A site built from strands, helices and loops poses a mixed chemical problem. On this YCII-related domain-containing protein from Micrococcaceae, aromatic and aliphatic side chains lie among acids, amides and exposed backbone, so a binder must cover nonpolar surface without leaving polar groups short of partners. The binder here is a nanobody, with three recognition loops, CDR1 to CDR3. All structures and effects on binding described below come from computation, and none has been measured.

Target sequence: MPQFMISVWHAPGIQQRPTGPYGSEEEMQAAFQAVGEFNEQLQAEGAWVFACGLDAPELASVVDGRREEPRVTQGPLAKSMESMGGFWIVEASGPEQAREIATRASRACGQRVELRPLQG

Starting nanobody: QVQLVESGGGMVQPGGSLRLSCAASGFIFSHSPMSWVRRAPGKGPEWVSTISYLGDSTDYADSVKGRFTISRDNAKNTLYLQMNSLKPEDTALYYCAKRDGWIPNAKIYWGQGTQVTVSS

Residues are numbered sequentially along each chain, not by an antibody scheme. Each mutant is made from, and compared with, the working design, meaning the best sequence so far.

## Mutant 1: positions 105 and 107

If the binder undergoes p.Asn105Phe and p.Lys107Val in CDR3, its complex with the target is predicted to form far less readily. Asn105 only grazes the target's Asn39, and Lys107 has no lasting partner. The mutant cannot be placed reliably on the target, so its contacts offer no explanation, and neither hydrophobic replacement can be blamed alone. The starting sequence remains the working design.

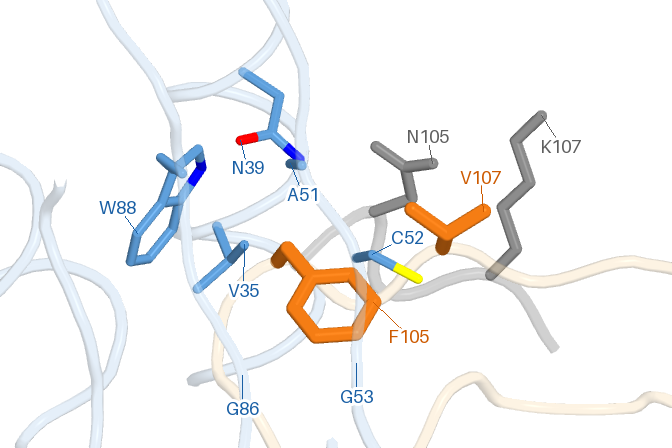
Mutations p.Asn105Phe and p.Lys107Val, with old side chains in gray, new ones in orange, and target residues including Asn39, Ala51 and Trp88 in blue. Only one of the repeated predictions is pictured each time, with dashes for its possible hydrogen bonds; the discussion ignores those that don't recur across predictions.

## Mutant 2: position 50

The predicted outcome of p.Thr50Gly, in CDR2, is a less stable complex. Thr50 rests against the target's Pro18, whereas the glycine mutant has no dependable modelled arrangement. Removing the side chain plausibly withdraws support from the proline ring or loosens the binder locally. Threonine stays.

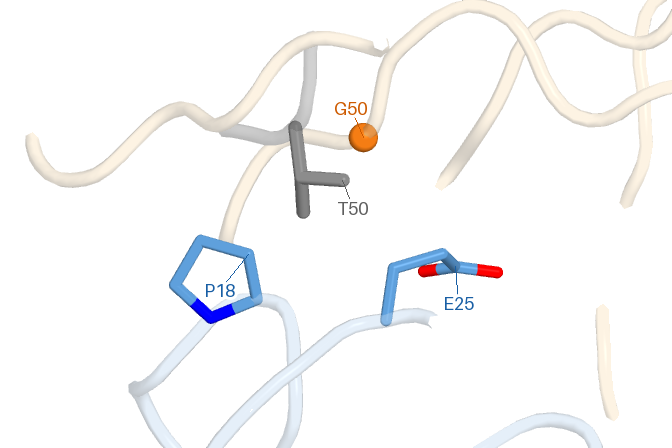
Mutation p.Thr50Gly with target residues Pro18 and Glu25.

## Mutant 3: position 103

The p.Ile103Asp variant is set against the working design, and its computed binding is far superior. In CDR3, Ile103 merely brushes the target's Val35 and Gly53, while Asp103 lies against target Phe32. Its neighbours adjust: binder Trp102 leaves Phe32 and gains the target's Gly86 and Trp88, and binder Pro104 gains Gly53.

No salt bridge appears, so the benefit may be indirect, with a short polar residue letting the loop settle against the target's strands. This mutant becomes the working design.

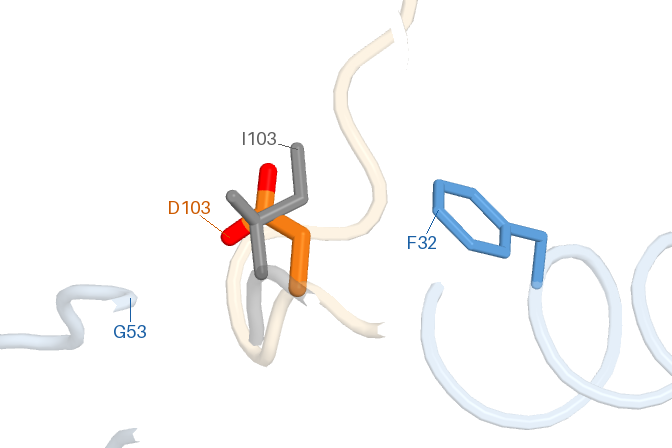
Mutation p.Ile103Asp with target residues Phe32 and Gly53.

## Mutant 4: positions 101 and 107

Once p.Gly101Trp and p.Lys107Leu are in CDR3, affinity is expected to be much lower. Gly101 skims the target's loop from Thr19 to Tyr22, along with Met28 and Phe32. For all its bulk, tryptophan makes only glancing contacts, and Leu107 loses the lysine's faint touch on Phe32. Binder Arg99 and Asp103 also part from Phe32, and Trp102 from target Tyr22. Crowding at position 101 is a reasonable but untested explanation. Both mutations are dropped.

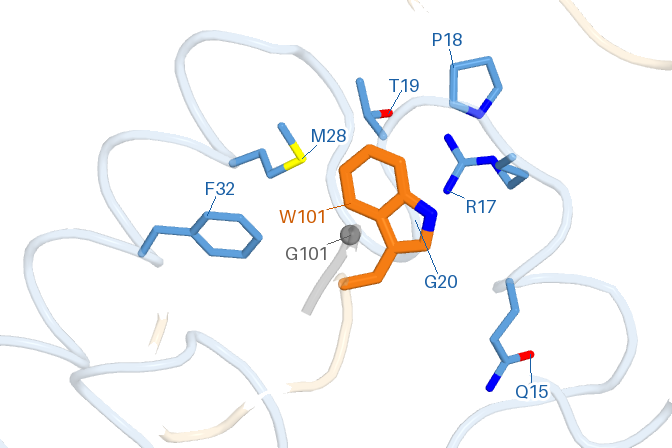
Mutation p.Gly101Trp with target residues including Gln15, Met28 and Phe32.

## Mutant 5: positions 102 and 105

With p.Trp102Phe and p.Asn105Leu in CDR3, the modelled complex forms far less readily. Trp102 spans the target's loop residues Pro21 and Tyr22, its strand residues Val8, Gly85, Gly86 and Trp88, and its Cys109. Phenylalanine stays by the loop and loses the strands. Leu105 still touches target Ala51, but its side chain cannot reproduce the asparagine's hydrogen bond to that backbone, and the binder shifts position. Either loss could matter, and neither mutation is kept.

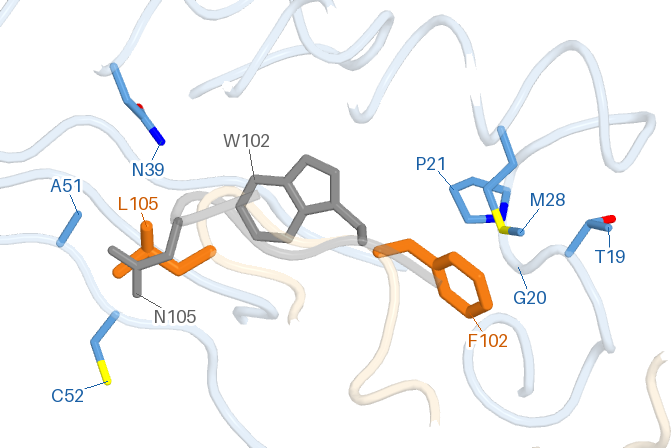
Mutations p.Trp102Phe and p.Asn105Leu with target residues including Pro21, Met28, Ala51 and Cys52.

## Mutant 6: positions 101 and 106

Together, p.Gly101His and p.Ala106Trp are predicted to destabilize the complex greatly. Where glycine made only light contact, His101 hydrogen-bonds to the backbone of target Arg17 and Gly20. Trp106 keeps the alanine's contacts with target Phe32 and Val35 and adds Cys109. However, binder Arg99 comes away from target Met28 and Phe32, suggesting that the larger residues gain contacts at the expense of the existing CDR3 fit. The working design is unchanged.

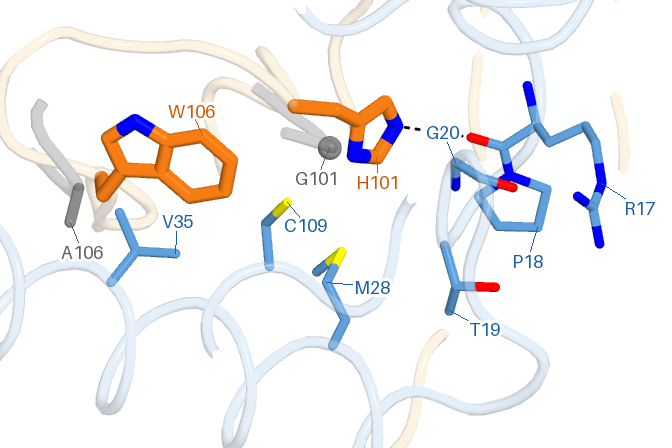
Mutations p.Gly101His and p.Ala106Trp with target residues including Arg17, Gly20, Val35 and Cys109.

## Mutant 7: position 104

Set against the working design, p.Pro104Val is inferior in predicted binding. Pro104 nestles among the target's Ala51, Cys52, Gly53, Phe87 and Trp88. Valine preserves the backbone hydrogen bond to target Asn39 but trades the Ala51 to Gly53 stretch for Val8 and Gly86. Binder Trp102 meanwhile exchanges target Val8 and Tyr22 for Gln15 and Pro18. Proline's ring probably holds CDR3 in a shape that seats the tryptophan, and it is retained.

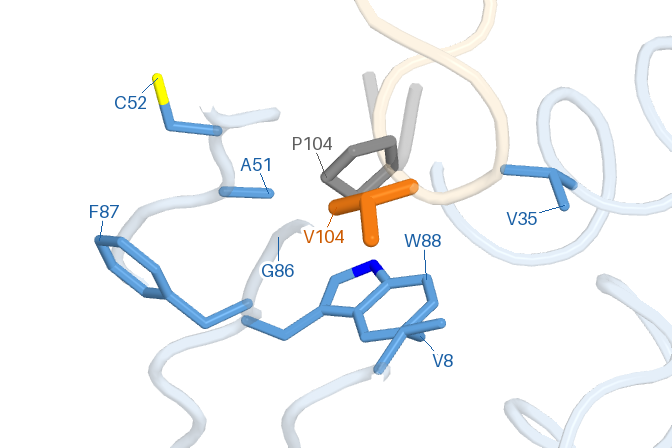
Mutation p.Pro104Val with target residues including Val8, Ala51, Phe87 and Trp88.

## Mutant 8: position 102

With p.Trp102Phe alone in the sequence, computed affinity is much lower. The smaller ring touches the target's His10, Gln15, Met28, Phe32 and the Thr19 to Tyr22 loop, but gives up Val8, Gly85, Gly86, Trp88 and Cys109. Binder Pro104 also loses target Cys52 and Gly53. Aromatic character is apparently insufficient without the reach of the indole ring. Tryptophan stays.

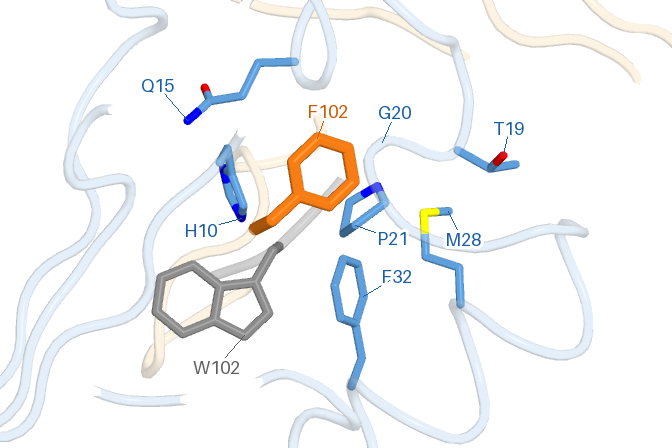
Mutation p.Trp102Phe with target residues including His10, Pro21, Met28 and Phe32.

## Mutant 9: position 99

If CDR3 undergoes p.Arg99His, the complex is expected to form much less readily. Arg99 makes a salt bridge with the target's Glu25 and lies along Met28 and Phe32. Histidine, shorter and mostly neutral, keeps only Phe32, and binder Trp102 slips from target Val8, Gly85 and Gly86 toward the loop. The lost charge pair is a likely cause, and the mutation is set aside.

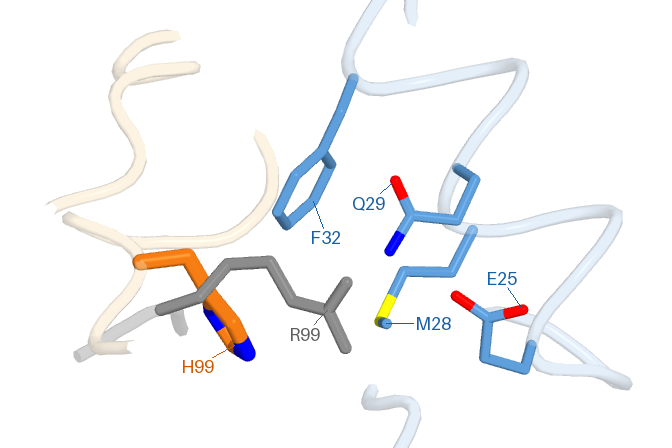
Mutation p.Arg99His with target residues Glu25, Met28, Gln29 and Phe32.

## Mutant 10: position 105

The computed outcome of p.Asn105Gly is strong destabilization of the complex. The hydrogen bond to the backbone of target Ala51 disappears, leaving only faint contacts, and binder Trp102 loses target Val8, Tyr22 and Gly85. The asparagine seems to fasten CDR3 to the strand, although glycine's added flexibility may also contribute. Asn105 is kept.

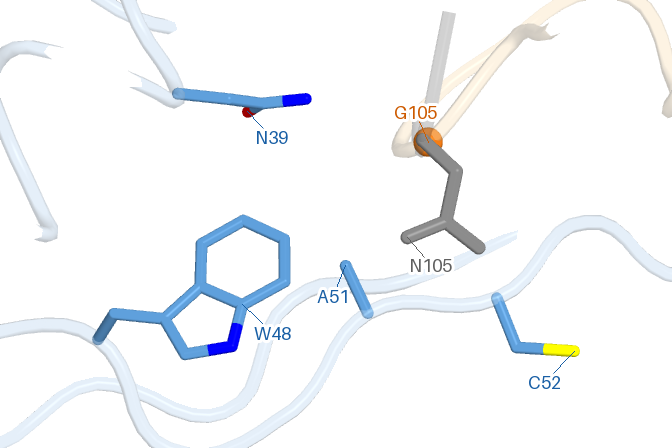
Mutation p.Asn105Gly with target residues Asn39, Trp48, Ala51 and Cys52.

## Mutant 11: positions 53 and 105

The variant carrying p.Tyr53Met and p.Asn105Val is compared with the working design, and its modelled binding is far inferior. In CDR2, Tyr53 hydrogen-bonds to the target's Gln16 and covers Ala56 and Leu59; methionine retains only packing against Gln16. Val105 touches target Ala51 without bonding to it, and binder His31 loses its hydrogen bond to target Asp55. With polar contacts failing in separate places, the cost cannot be assigned to either mutation. Neither is carried forward.

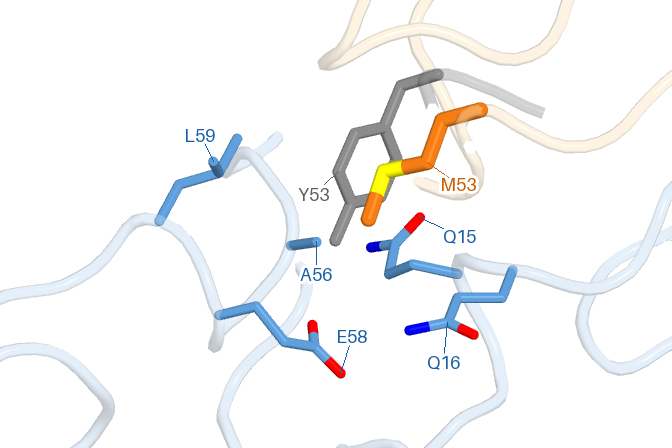
Mutation p.Tyr53Met with target residues including Gln16, Ala56 and Leu59.

## Mutant 12: position 52

Once p.Ser52Ile is in CDR2, predicted affinity is lower. Serine scarcely reaches the target's Gln16, whereas isoleucine presses against Gln16, Arg17 and Pro18. In exchange, binder Ser57 loses Pro18, and the binder's framework residue Trp47 loses its hydrogen bond to target Glu25. A branched hydrocarbon may be a poor match for this stretch of polar backbone. The working design stands.

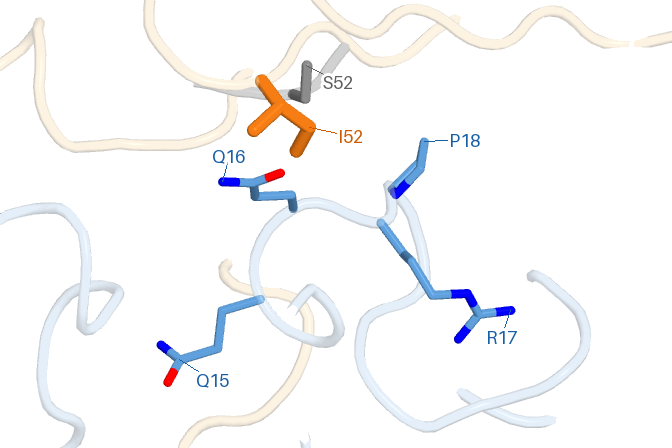
Mutation p.Ser52Ile with target residues Gln15 through Pro18.

## Mutant 13: position 59

A binder bearing p.Asp59Gly in CDR2 is predicted to form the complex far less readily. Asp59 sits against the target's Pro18, which glycine hardly reaches. Binder Asp103 also leaves target Phe32, and the bond from binder Trp47 to target Glu25 breaks. As at position 50, lost support around Pro18 may matter, though the contacts do not fully explain so large an effect. Aspartate stays.

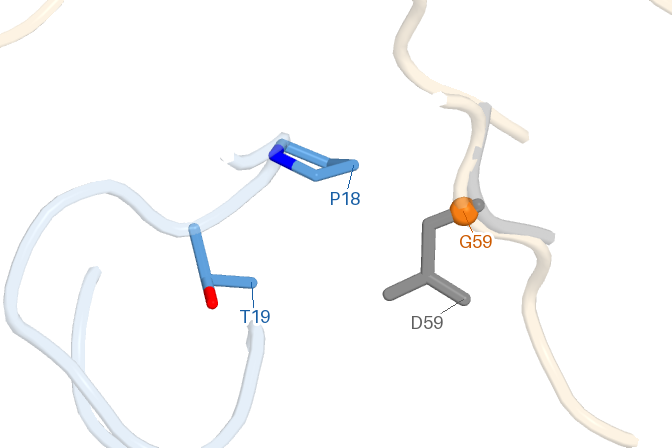
Mutation p.Asp59Gly with target residues Pro18 and Thr19.

## Mutant 14: positions 54 and 105

The modelled outcome of p.Leu54Ile in CDR2 with p.Asn105Tyr in CDR3 is a much less stable complex. Leu54 only brushes the target's Gln16, while Asn105 bonds to the backbone of target Ala51. No trustworthy structure emerges for the mutant, so its contacts are unknown. The other replacements of Asn105 cast suspicion on the tyrosine without proving it responsible. Both mutations are discarded.

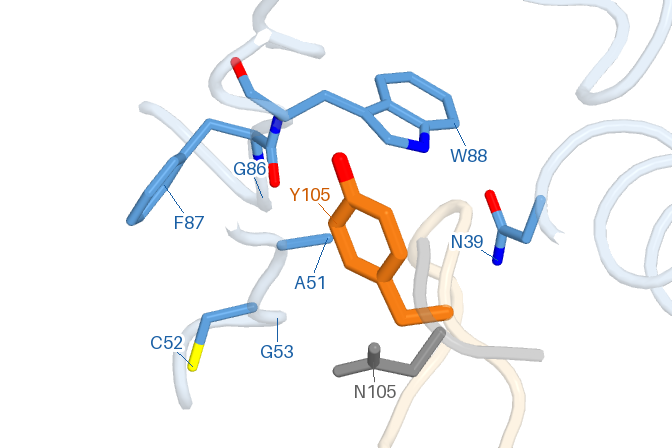
Mutation p.Asn105Tyr with target residues including Asn39, Ala51 and Trp88.

## Mutant 15: position 99

Against the working design, p.Arg99Thr shows far inferior computed binding. Like histidine, threonine keeps contact with the target's Phe32 but loses Met28 and the salt bridge to Glu25. Binder Ser57 also parts from target Pro18. The agreement between such different replacements suggests that the position needs arginine's length and positive charge. Arg99 remains.

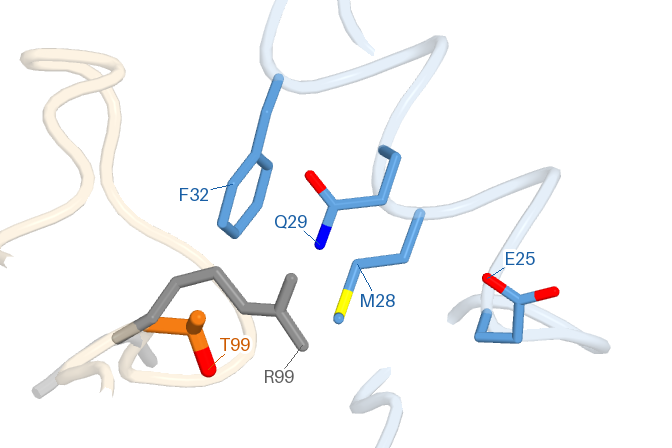
Mutation p.Arg99Thr with target residues Glu25, Met28, Gln29 and Phe32.

## Mutant 16: positions 58 and 102

Once p.Thr58Met and p.Trp102Phe are both present, expected affinity is much lower. In CDR2, threonine and methionine alike only graze the target's Pro18. This time Phe102 holds target Val8 and Trp88 but loses the tryptophan's other partners, including Pro21 and Tyr22. Phenylalanine thus appears able to reach either the strands or the loop, where tryptophan bridges them. It is costly even alone and probably explains the result. Neither mutation is adopted.

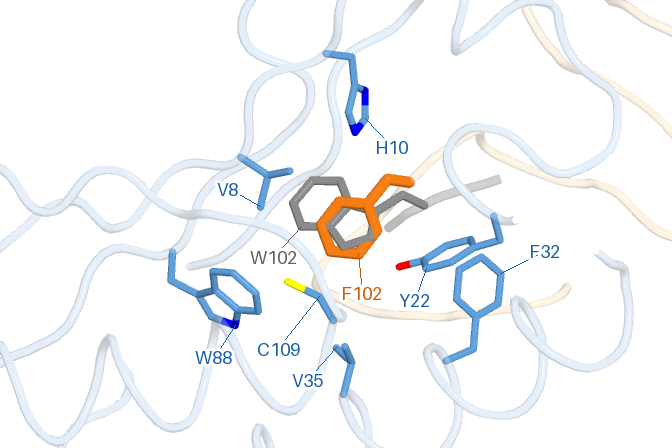
Mutation p.Trp102Phe with target residues including Val8, Tyr22 and Trp88.

## Mutant 17: positions 33 and 52

If the binder undergoes p.Pro33His in CDR1 and p.Ser52Asn in CDR2, its complex is predicted to form more readily. Pro33 has no persistent partner, but His33 lies along the target's Gln16 to Pro18 and hydrogen-bonds to the backbone of Gln15 and Arg17. Asn52 replaces serine's faint contact with a hydrogen bond to the backbone of target Gln16, and also meets Pro18.

Pairing with this backbone, which an isoleucine side chain cannot do, plausibly outweighs the loss of binder Trp47's bond to target Glu25 and binder Arg99's contact with target Phe32. Neither mutation is tested alone, so the credit belongs to the pair, and both are kept.

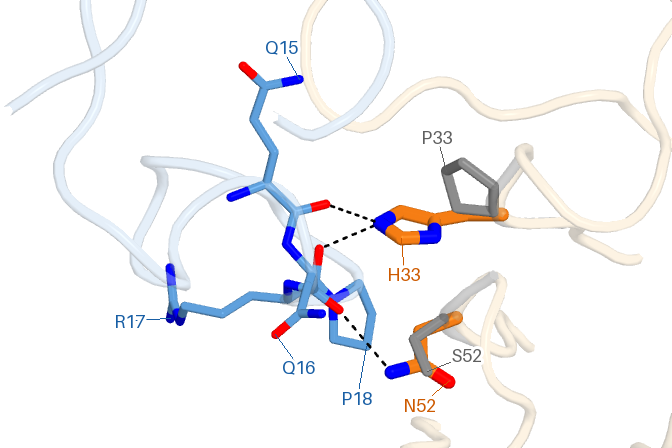
Mutations p.Pro33His and p.Ser52Asn with target residues Gln15 through Pro18.

## What the site asks of a binder

The best design overall is mutant 17, which carries p.Pro33His, p.Ser52Asn and p.Ile103Asp. Its predicted binding is far better than that of the starting nanobody, and its interface is modelled with confidence.

Final nanobody: QVQLVESGGGMVQPGGSLRLSCAASGFIFSHSHMSWVRRAPGKGPEWVSTINYLGDSTDYADSVKGRFTISRDNAKNTLYLQMNSLKPEDTALYYCAKRDGWDPNAKIYWGQGTQVTVSS

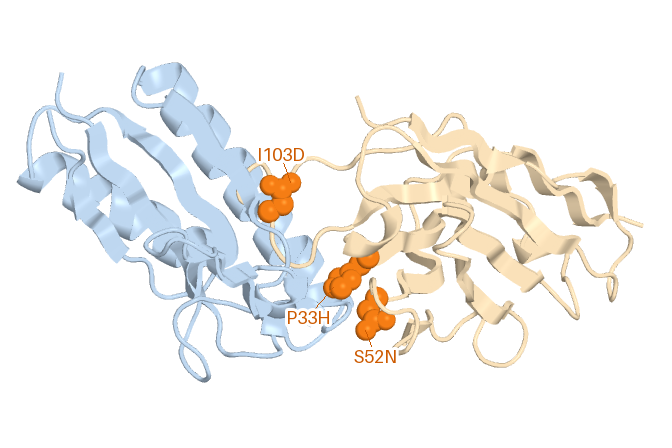
The whole final complex, with the target in pale blue, the binder in pale orange, and side chains that differ from the start as orange spheres.

In CDR3, the predictions favor a long cation, Arg99, opposite the target's Glu25, and a large aromatic, Trp102, bridging its loop and strands. They prefer aspartate to isoleucine at 103, rigid proline at 104, and an asparagine at 105 that bonds to the backbone of target Ala51. Small residues look safer at 101 and 106, although bulky ones appear only in paired mutations.

Along the target's Gln15 to Pro18, the predictions favor side chains that hydrogen-bond to backbone, as binder His33 and Asn52 do together, with Thr50, Tyr53 and Asp59 left in place. They argue against cutting binder positions 50, 59 or 105 back to glycine, shortening 99 or 102, or trading hydrogen bonds for hydrophobic bulk.